# Minibinder variants against a Deinococcus Nudix hydrolase domain

The target was a Nudix hydrolase domain-containing protein from Deinococcus, and the sequence used may represent one domain of it.

Target sequence: MGDSIFCVRAVILCLRDGHLLVNAEQGVNFLYLPGGAIKSGEATPESAAREWTEETGLPAGPLRLAGVVENFFPHSGRQWHEIGFYYRMAAPPELPPTPFTVNDNPNVTCLWLPLAEVRKRRVVPLPVRDLLEGPGGSVRHIVNRA

Starting minibinder, 74 residues: NIKYHLKFSKEVTEELREKVREILNSKDGDDAEIAQAKLRKLLPGYIVVFVWYEDTSVIVSIYPYDKLGESFLN

Predicted starting complex, target first:
Amino acid sequence: MGDSIFCVRAVILCLRDGHLLVNAEQGVNFLYLPGGAIKSGEATPESAAREWTEETGLPAGPLRLAGVVENFFPHSGRQWHEIGFYYRMAAPPELPPTPFTVNDNPNVTCLWLPLAEVRKRRVVPLPVRDLLEGPGGSVRHIVNRA
Amino acid sequence: NIKYHLKFSKEVTEELREKVREILNSKDGDDAEIAQAKLRKLLPGYIVVFVWYEDTSVIVSIYPYDKLGESFLN
């Protein structure tokens, strides 16, 4: 039995007019994306859609796989090996154009970050910045060792 | 000009499958967001997931909520 944690995540890169939807959480020094761990028996697009609905209350739009990131990092005294599936999605029109909260959680603000700002801010995992550009239909595979 | 690849769970009746095909073959099928929204209205109680495959194909998965197990529907 090792101390390492293995998980698979499904994540949505929600895009509107050159902006990426990110979460800013009070007391946290980084920005992160909607998503979460898969459940047994779920394909990753199913997990991405479910997590999106749980977090925003809205059904997910059509998903396009942008990339898979293998992320090796230490966290909370444990070594993590995370495989994340990242899906681009056009923002549903129901989403506010200004910062908003979801799921009755006042500690998390959803905000629209200009793509030019993604490389300047700590949006985790950092390789996400390489998934926001590039031709449609191509799927990136990135290994990130922190 | 979208090519749809349909994946139905066995619980989806042939009648509903035909209605899904009708929507996707109509003008509504020319826009994936519109098509997905209409399929969701046709299929209350089902999960409808669209995933782009290549530039002009969409894989459409349709299955009932109870296929995902209890934890999904908490």

The site on the target comprised helical residues P45, E46, A49, R50 and T53, strand residues L63, R64, Y87 and A90, and loop residues K39, S40 and P59 through P62. All structures and binding outcomes described here were computed, and none was measured. Each variant was made from the best design so far, called the baseline, and compared with it.

## 1. V51W

The mutation replaced V51, in the binder's second strand, with a much larger tryptophan. The starting design had no reliable placement on the target, so the valine's partners were unknown. Set against the baseline, the V51W variant was predicted to be a weaker binder.

The variant could not be placed reliably either, leaving no contacts to explain the loss. V51 was kept.

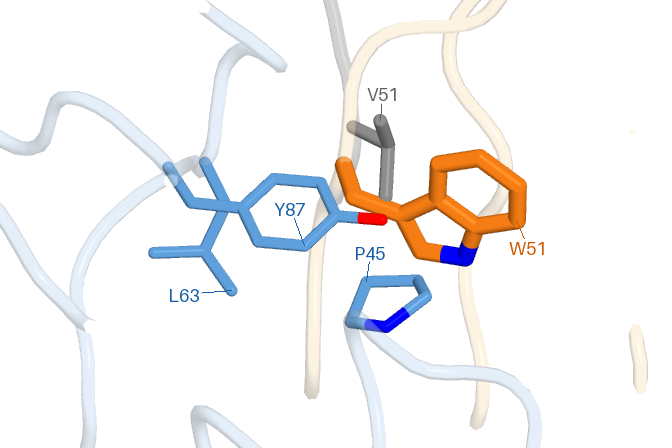
Binder mutation V51W with target P45, L63 and Y87, showing the old side chain in gray, the new one in orange and target residues in blue. The close-ups each come from a single predicted structure, whose polar contacts are dashed; the discussion ignores those that don't recur across predictions.

## 2. R40F and S71A

R40F exchanged a charged side chain for an aromatic one in the binder's second helix, and S71A removed a hydroxyl from its C-terminal loop. Neither original residue had assignable contacts. Computationally, the binder carrying both mutations bound less favorably than the baseline.

Its position on the target remained uncertain, and the loss could not be traced to either mutation. Both were dropped.

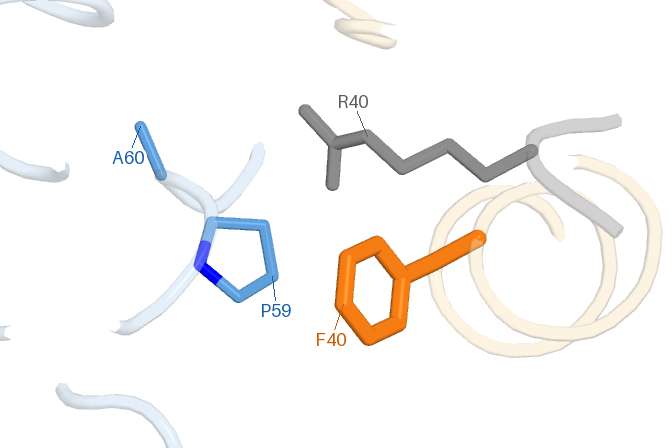
Binder mutation R40F with target P59 and A60.

## 3. W52Q

W52, in the binder's second strand, became a smaller, polar glutamine. What the tryptophan touched in the baseline was unresolved. The variant's predicted affinity sank below that of the baseline.

No dependable binding geometry emerged. The large ring may have supplied packing that glutamine could not, although no contacts were available to check this. W52 stayed.

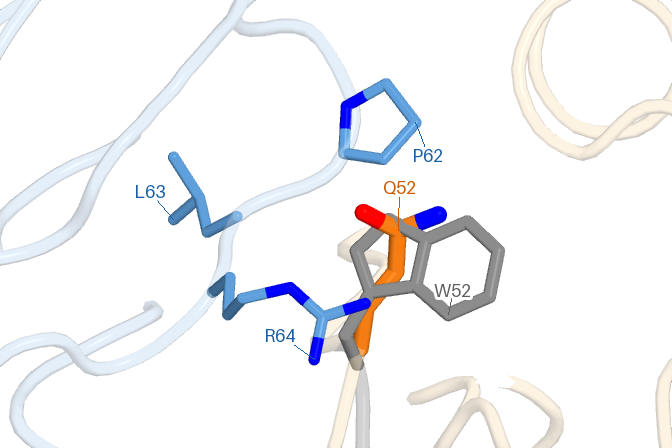
Binder mutation W52Q with target P62, L63 and R64.

## 4. R40I and Y63G

This variant put a branched, hydrophobic isoleucine in place of R40 in the binder's second helix and removed the side chain of Y63 in its third strand. The contacts of both original residues were unknown. The prediction flagged the pair as making little difference to affinity.

Here the complex could be interpreted: I40 rested against target P59, while G63 made no lasting contact. An aliphatic side chain is a reasonable partner for a proline ring, but the mutations could have been individually neutral or could have offset each other. Neither was carried forward.

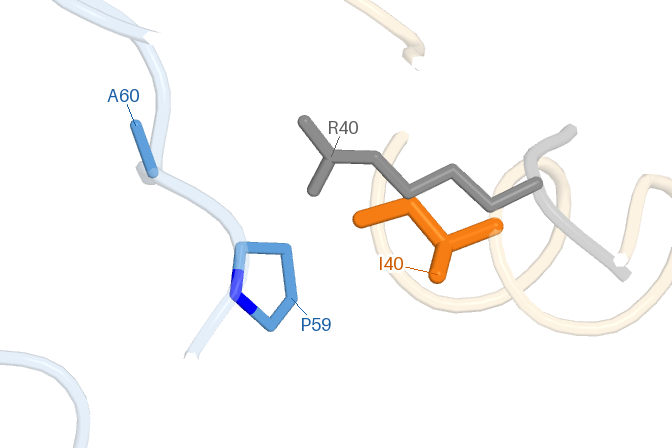
Binder mutation R40I with target P59 and A60.

## 5. F50Y

F50Y added a hydroxyl to an aromatic ring in the binder's second strand, at a position whose partners were undefined. In the mutant, modelled target binding was diminished.

The variant had no trustworthy orientation on the target. Burying a hydroxyl without a hydrogen-bond partner is costly, but whether that happened here could not be established. F50 was retained.

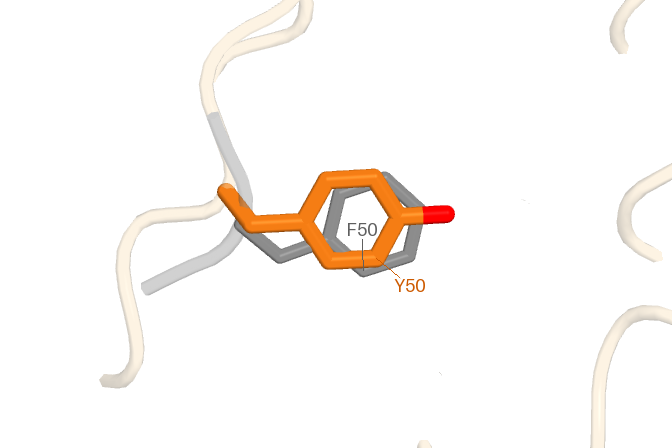
Binder mutation F50Y, with the old binder laid onto the new pose and no target residue near enough to draw.

## 6. S71K

S71, in the binder's C-terminal loop and without known contacts, became a long, positively charged lysine. With S71K applied, binding was predicted to go up.

The binder now had a well-defined placement, yet K71 itself held no steady contact with the target, so direct contacts did not explain the gain. Longer-range attraction to acidic target residues was one possibility. The S71K variant became the baseline.

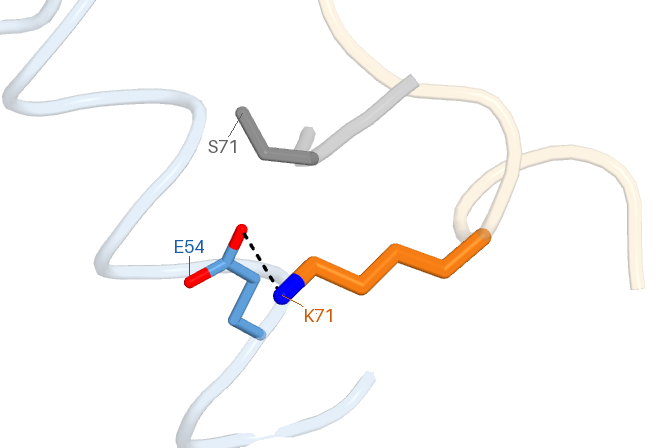
Binder mutation S71K with target E54, the old binder laid onto the new pose.

## 7. Q36N

Q36, in the binder's second helix, hydrogen-bonded to the backbone of target A60 and lay against target G61 and P62. The mutation kept the amide but shortened the side chain by a methylene. Compared with the baseline, the Q36N variant was a stronger binder in the prediction.

N36 retained only the packing against P62, so its contacts alone did not account for the improvement. A shorter side chain loses less freedom on binding and may have let the helix sit more comfortably against the target loop. Q36N was carried forward.

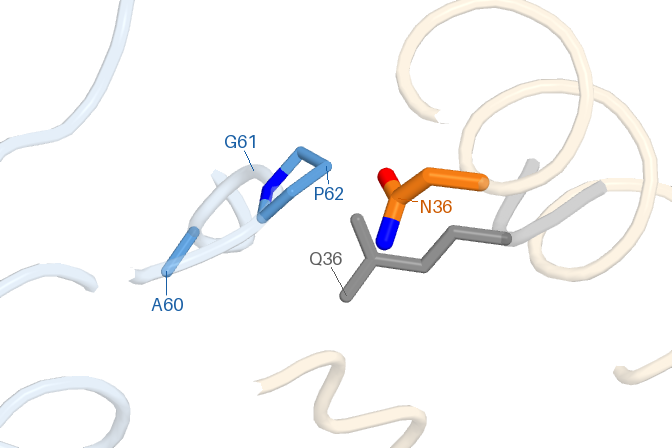
Binder mutation Q36N with target A60, G61 and P62.

## 8. W52K and K71E

W52K placed a positive charge in the binder's second strand, while K71E reversed a charge in its terminal loop. W52 had made a backbone-to-backbone hydrogen bond with target L63 and packed against target R64, whereas K71 had no regular partner. Computationally, this binder bound far less favorably than the baseline.

It also lost its defined placement. A tryptophan ring can lie favorably along an arginine, which a lysine would tend to repel, and K71E may have undone the benefit of S71K. The effects could not be separated, and both mutations were discarded.

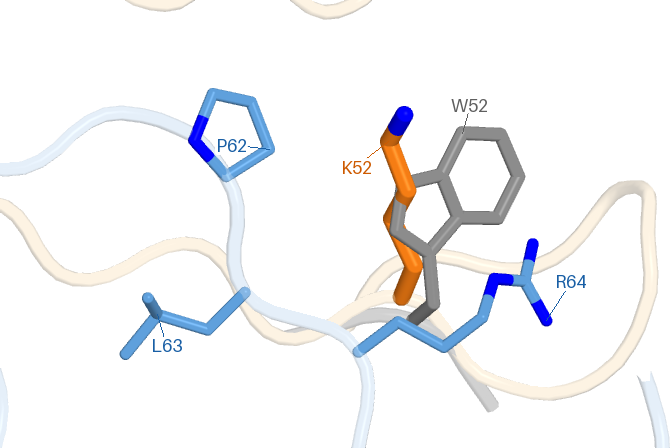
Binder mutation W52K with target P62, L63 and R64.

## 9. R40H

R40, in the binder's second helix, packed against target P59 and hydrogen-bonded to the backbone of target A60. It was changed to histidine. The variant's predicted affinity rose far above that of the baseline.

H40 kept the P59 packing without the hydrogen bond. Elsewhere, binder N36 gained a hydrogen bond to the A60 backbone and contact with target G61, and binder V49 met target E46. A compact, polar ring may have seated the helix better against this loop. Phenylalanine and isoleucine had brought no gain here, though each was paired with another mutation on an earlier baseline. R40H was adopted.

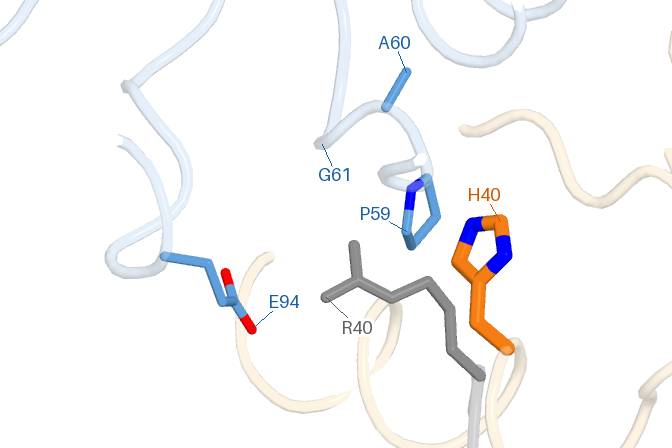
Binder mutation R40H with target P59, A60, G61 and E94.

## 10. F50P

Proline replaced F50 of the binder's second strand, which lay against target P62 and shared a backbone hydrogen bond with target L63. The prediction flagged a large loss of affinity.

The binder could no longer be positioned with confidence. Proline lacks a backbone NH and fits poorly within a strand, so it probably disrupted the pairing with L63 while also removing the aromatic packing. As with F50Y, phenylalanine was preferred and stayed.

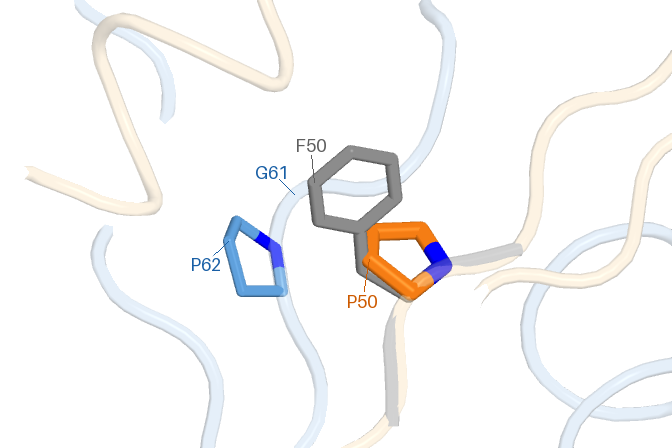
Binder mutation F50P with target G61 and P62.

## 11. V49I

V49, in the binder's second strand, nestled against P45, E46 and A49 on the target helix. Isoleucine added a carbon while keeping the branched shape. In this mutant, predicted target binding was preserved.

I49 only grazed those residues, while binder W52 picked up contact with target P62. The larger side chain seemed to redistribute the packing without improving it. The baseline kept V49.

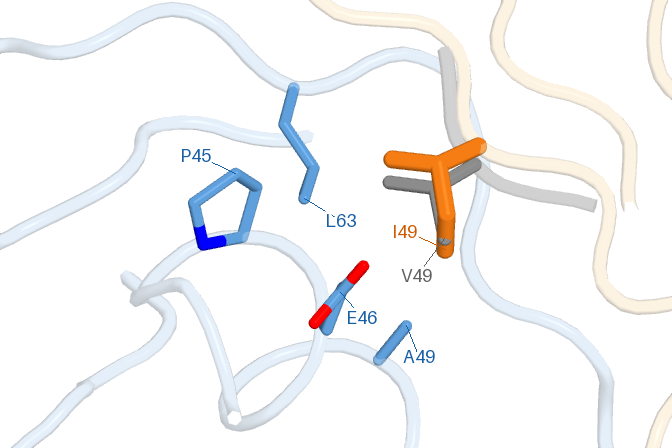
Binder mutation V49I with target P45, E46, A49 and L63.

## 12. F72K

F72, in the binder's terminal loop, leaned on target K39 and was exchanged for lysine. With F72K applied, binding was expected to stay about flat.

K72 had no persistent partner, but neighboring binder K71 formed a salt bridge with target E46. That charge pair may have compensated for the lost packing. The mutation was not retained.

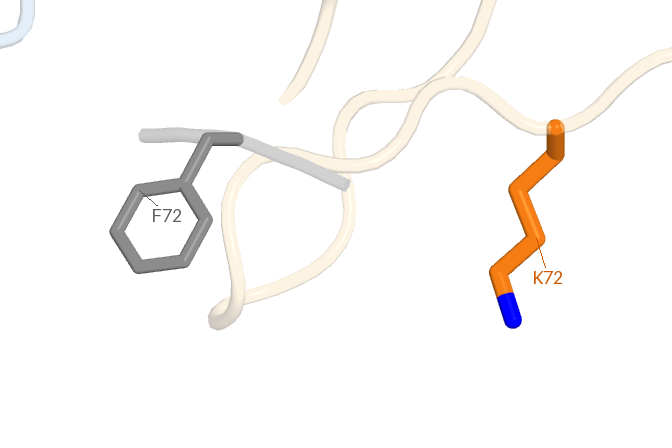
Binder mutation F72K, with the old binder laid onto the new pose and no target residue within drawing range.

## 13. N36V and W52D

N36V removed the amide from a binder helix residue that hydrogen-bonded to the target A60 backbone and touched G61 and P62. W52D put a short acid at the binder strand position that paired with target L63 and packed against R64. Set against the baseline, the double variant was predicted to be a far weaker binder.

No credible arrangement of the complex remained. Valine cannot make a side-chain hydrogen bond and is not favored in helices, while aspartate is a poor strand former with little packing surface. Either could have caused the loss, and neither was kept.

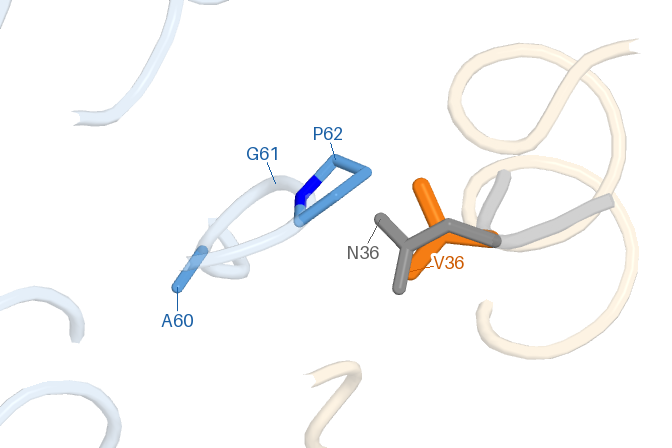
Binder mutation N36V with target A60, G61 and P62.

## 14. L73S

L73, in the loop near the binder's C terminus, only brushed target R50. It became a small, polar serine. Computationally, the binder carrying L73S bound comparably to the baseline.

S73 made no sustained contact, suggesting that the leucine's glancing touch had contributed little. The baseline was unchanged.

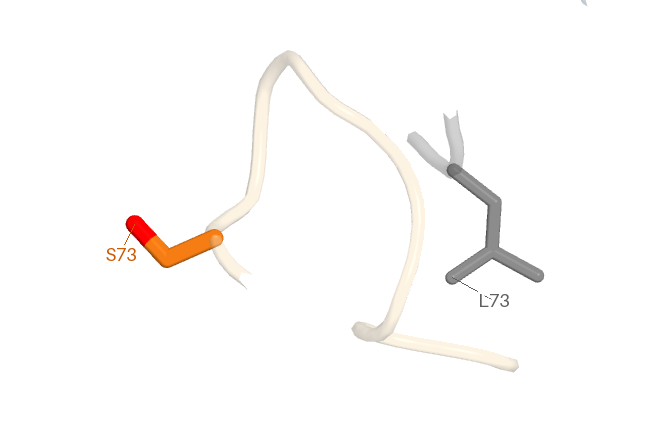
Binder mutation L73S, with the old binder laid onto the new pose and no target residue close enough to show.

## 15. I47Y and Y53E

Both mutations lay in the binder's second strand, introducing an aromatic ring at position 47 and trading one for an acid at position 53. Neither I47 nor Y53 had consistently touched the target. The variant's predicted affinity rose above that of the baseline.

Y47 packed against target R50, while E53 found no stable partner. Binder D55 gained a salt bridge with target R64, although binder N36 lost its hydrogen bond to A60 and binder V49 lost contact with E46. Tyrosine's flat ring suits an arginine side chain, and the added negative charge may have favored the region around R64. Neither mutation was tested alone, so both were carried forward with shared credit.

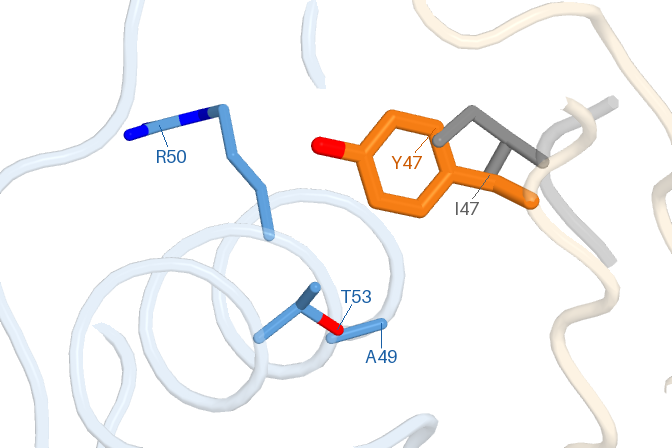
Binder mutation I47Y with target A49, R50 and T53.

## 16. E54N

Binder E54, in the loop after the second strand, hydrogen-bonded through its backbone to target R64. Asparagine shortened the side chain and removed its charge. The prediction flagged essentially no change in affinity.

N54 made only marginal contact with R64, which suggested that neither the hydrogen bond nor this particular charge was essential. The mutation was not adopted.

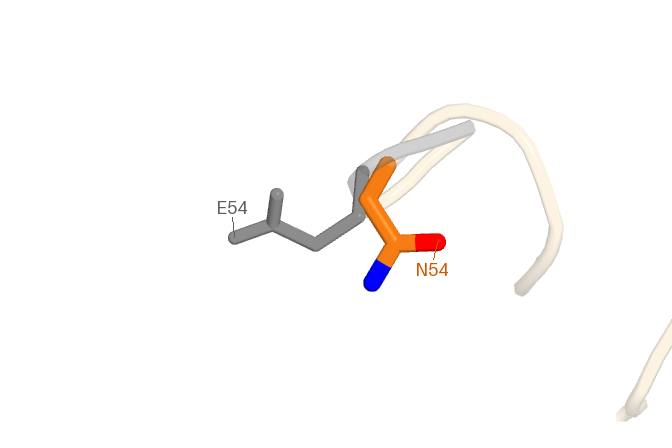
Binder mutation E54N, with no target residue near enough to appear.

## The best design

The best design carried Q36N, R40H, I47Y, Y53E and S71K. It was predicted to bind far better than the start, and its interface was modelled with confidence.

Final sequence: NIKYHLKFSKEVTEELREKVREILNSKDGDDAEIANAKLHKLLPGYYVVFVWEEDTSVIVSIYPYDKLGEKFLN

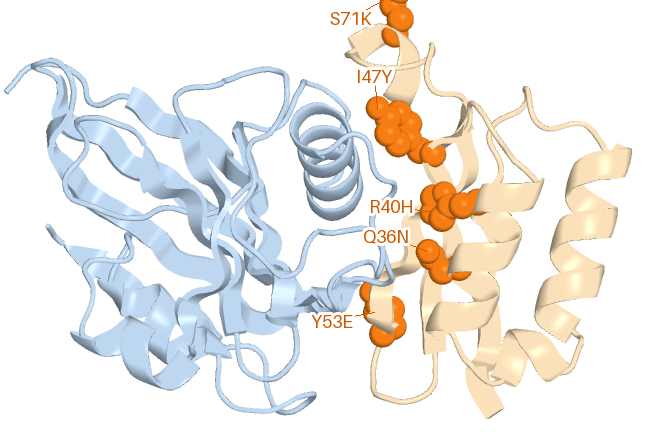
The whole final complex, with the target in pale blue, the binder in pale orange and the side chains that differ from the start as orange spheres.

## What this target wants from a binder

The predictions favored a binder strand paired with the backbone of target L63 through F50 and W52, whose aromatic side chains suited target P62 and R64, respectively. Small branched residues fitted the target helix, with V49 against P45 and A49, and V51 against P45. Binder Y47 and L68 covered target R50, binder Y63 met target E46, and acidic D55 paired with target R64. Support for Y47 came only jointly with E53, and the roles of D55, Y63 and L68 were never isolated.

Along the target loop from P59 to P62, the predictions favored compact polar side chains on the binder's second helix. Histidine at position 40 gave the largest predicted gain, and in the final complex it packed against P59 and hydrogen-bonded to the A60 backbone. N36 lay against G61 and P62, with binder E33 also touching P62. Lysine was preferred to serine at binder position 71, for reasons the contacts left open, while positions 54, 72 and 73 tolerated the substitutions tried.

The changes to avoid lay chiefly in the middle of the binder's pairing strand. Tyrosine or proline at position 50, tryptophan at 51 and glutamine at 52 each lowered predicted binding, and both double variants with a charge at 52 fared far worse. The predictions favored keeping F50, V51 and W52 intact.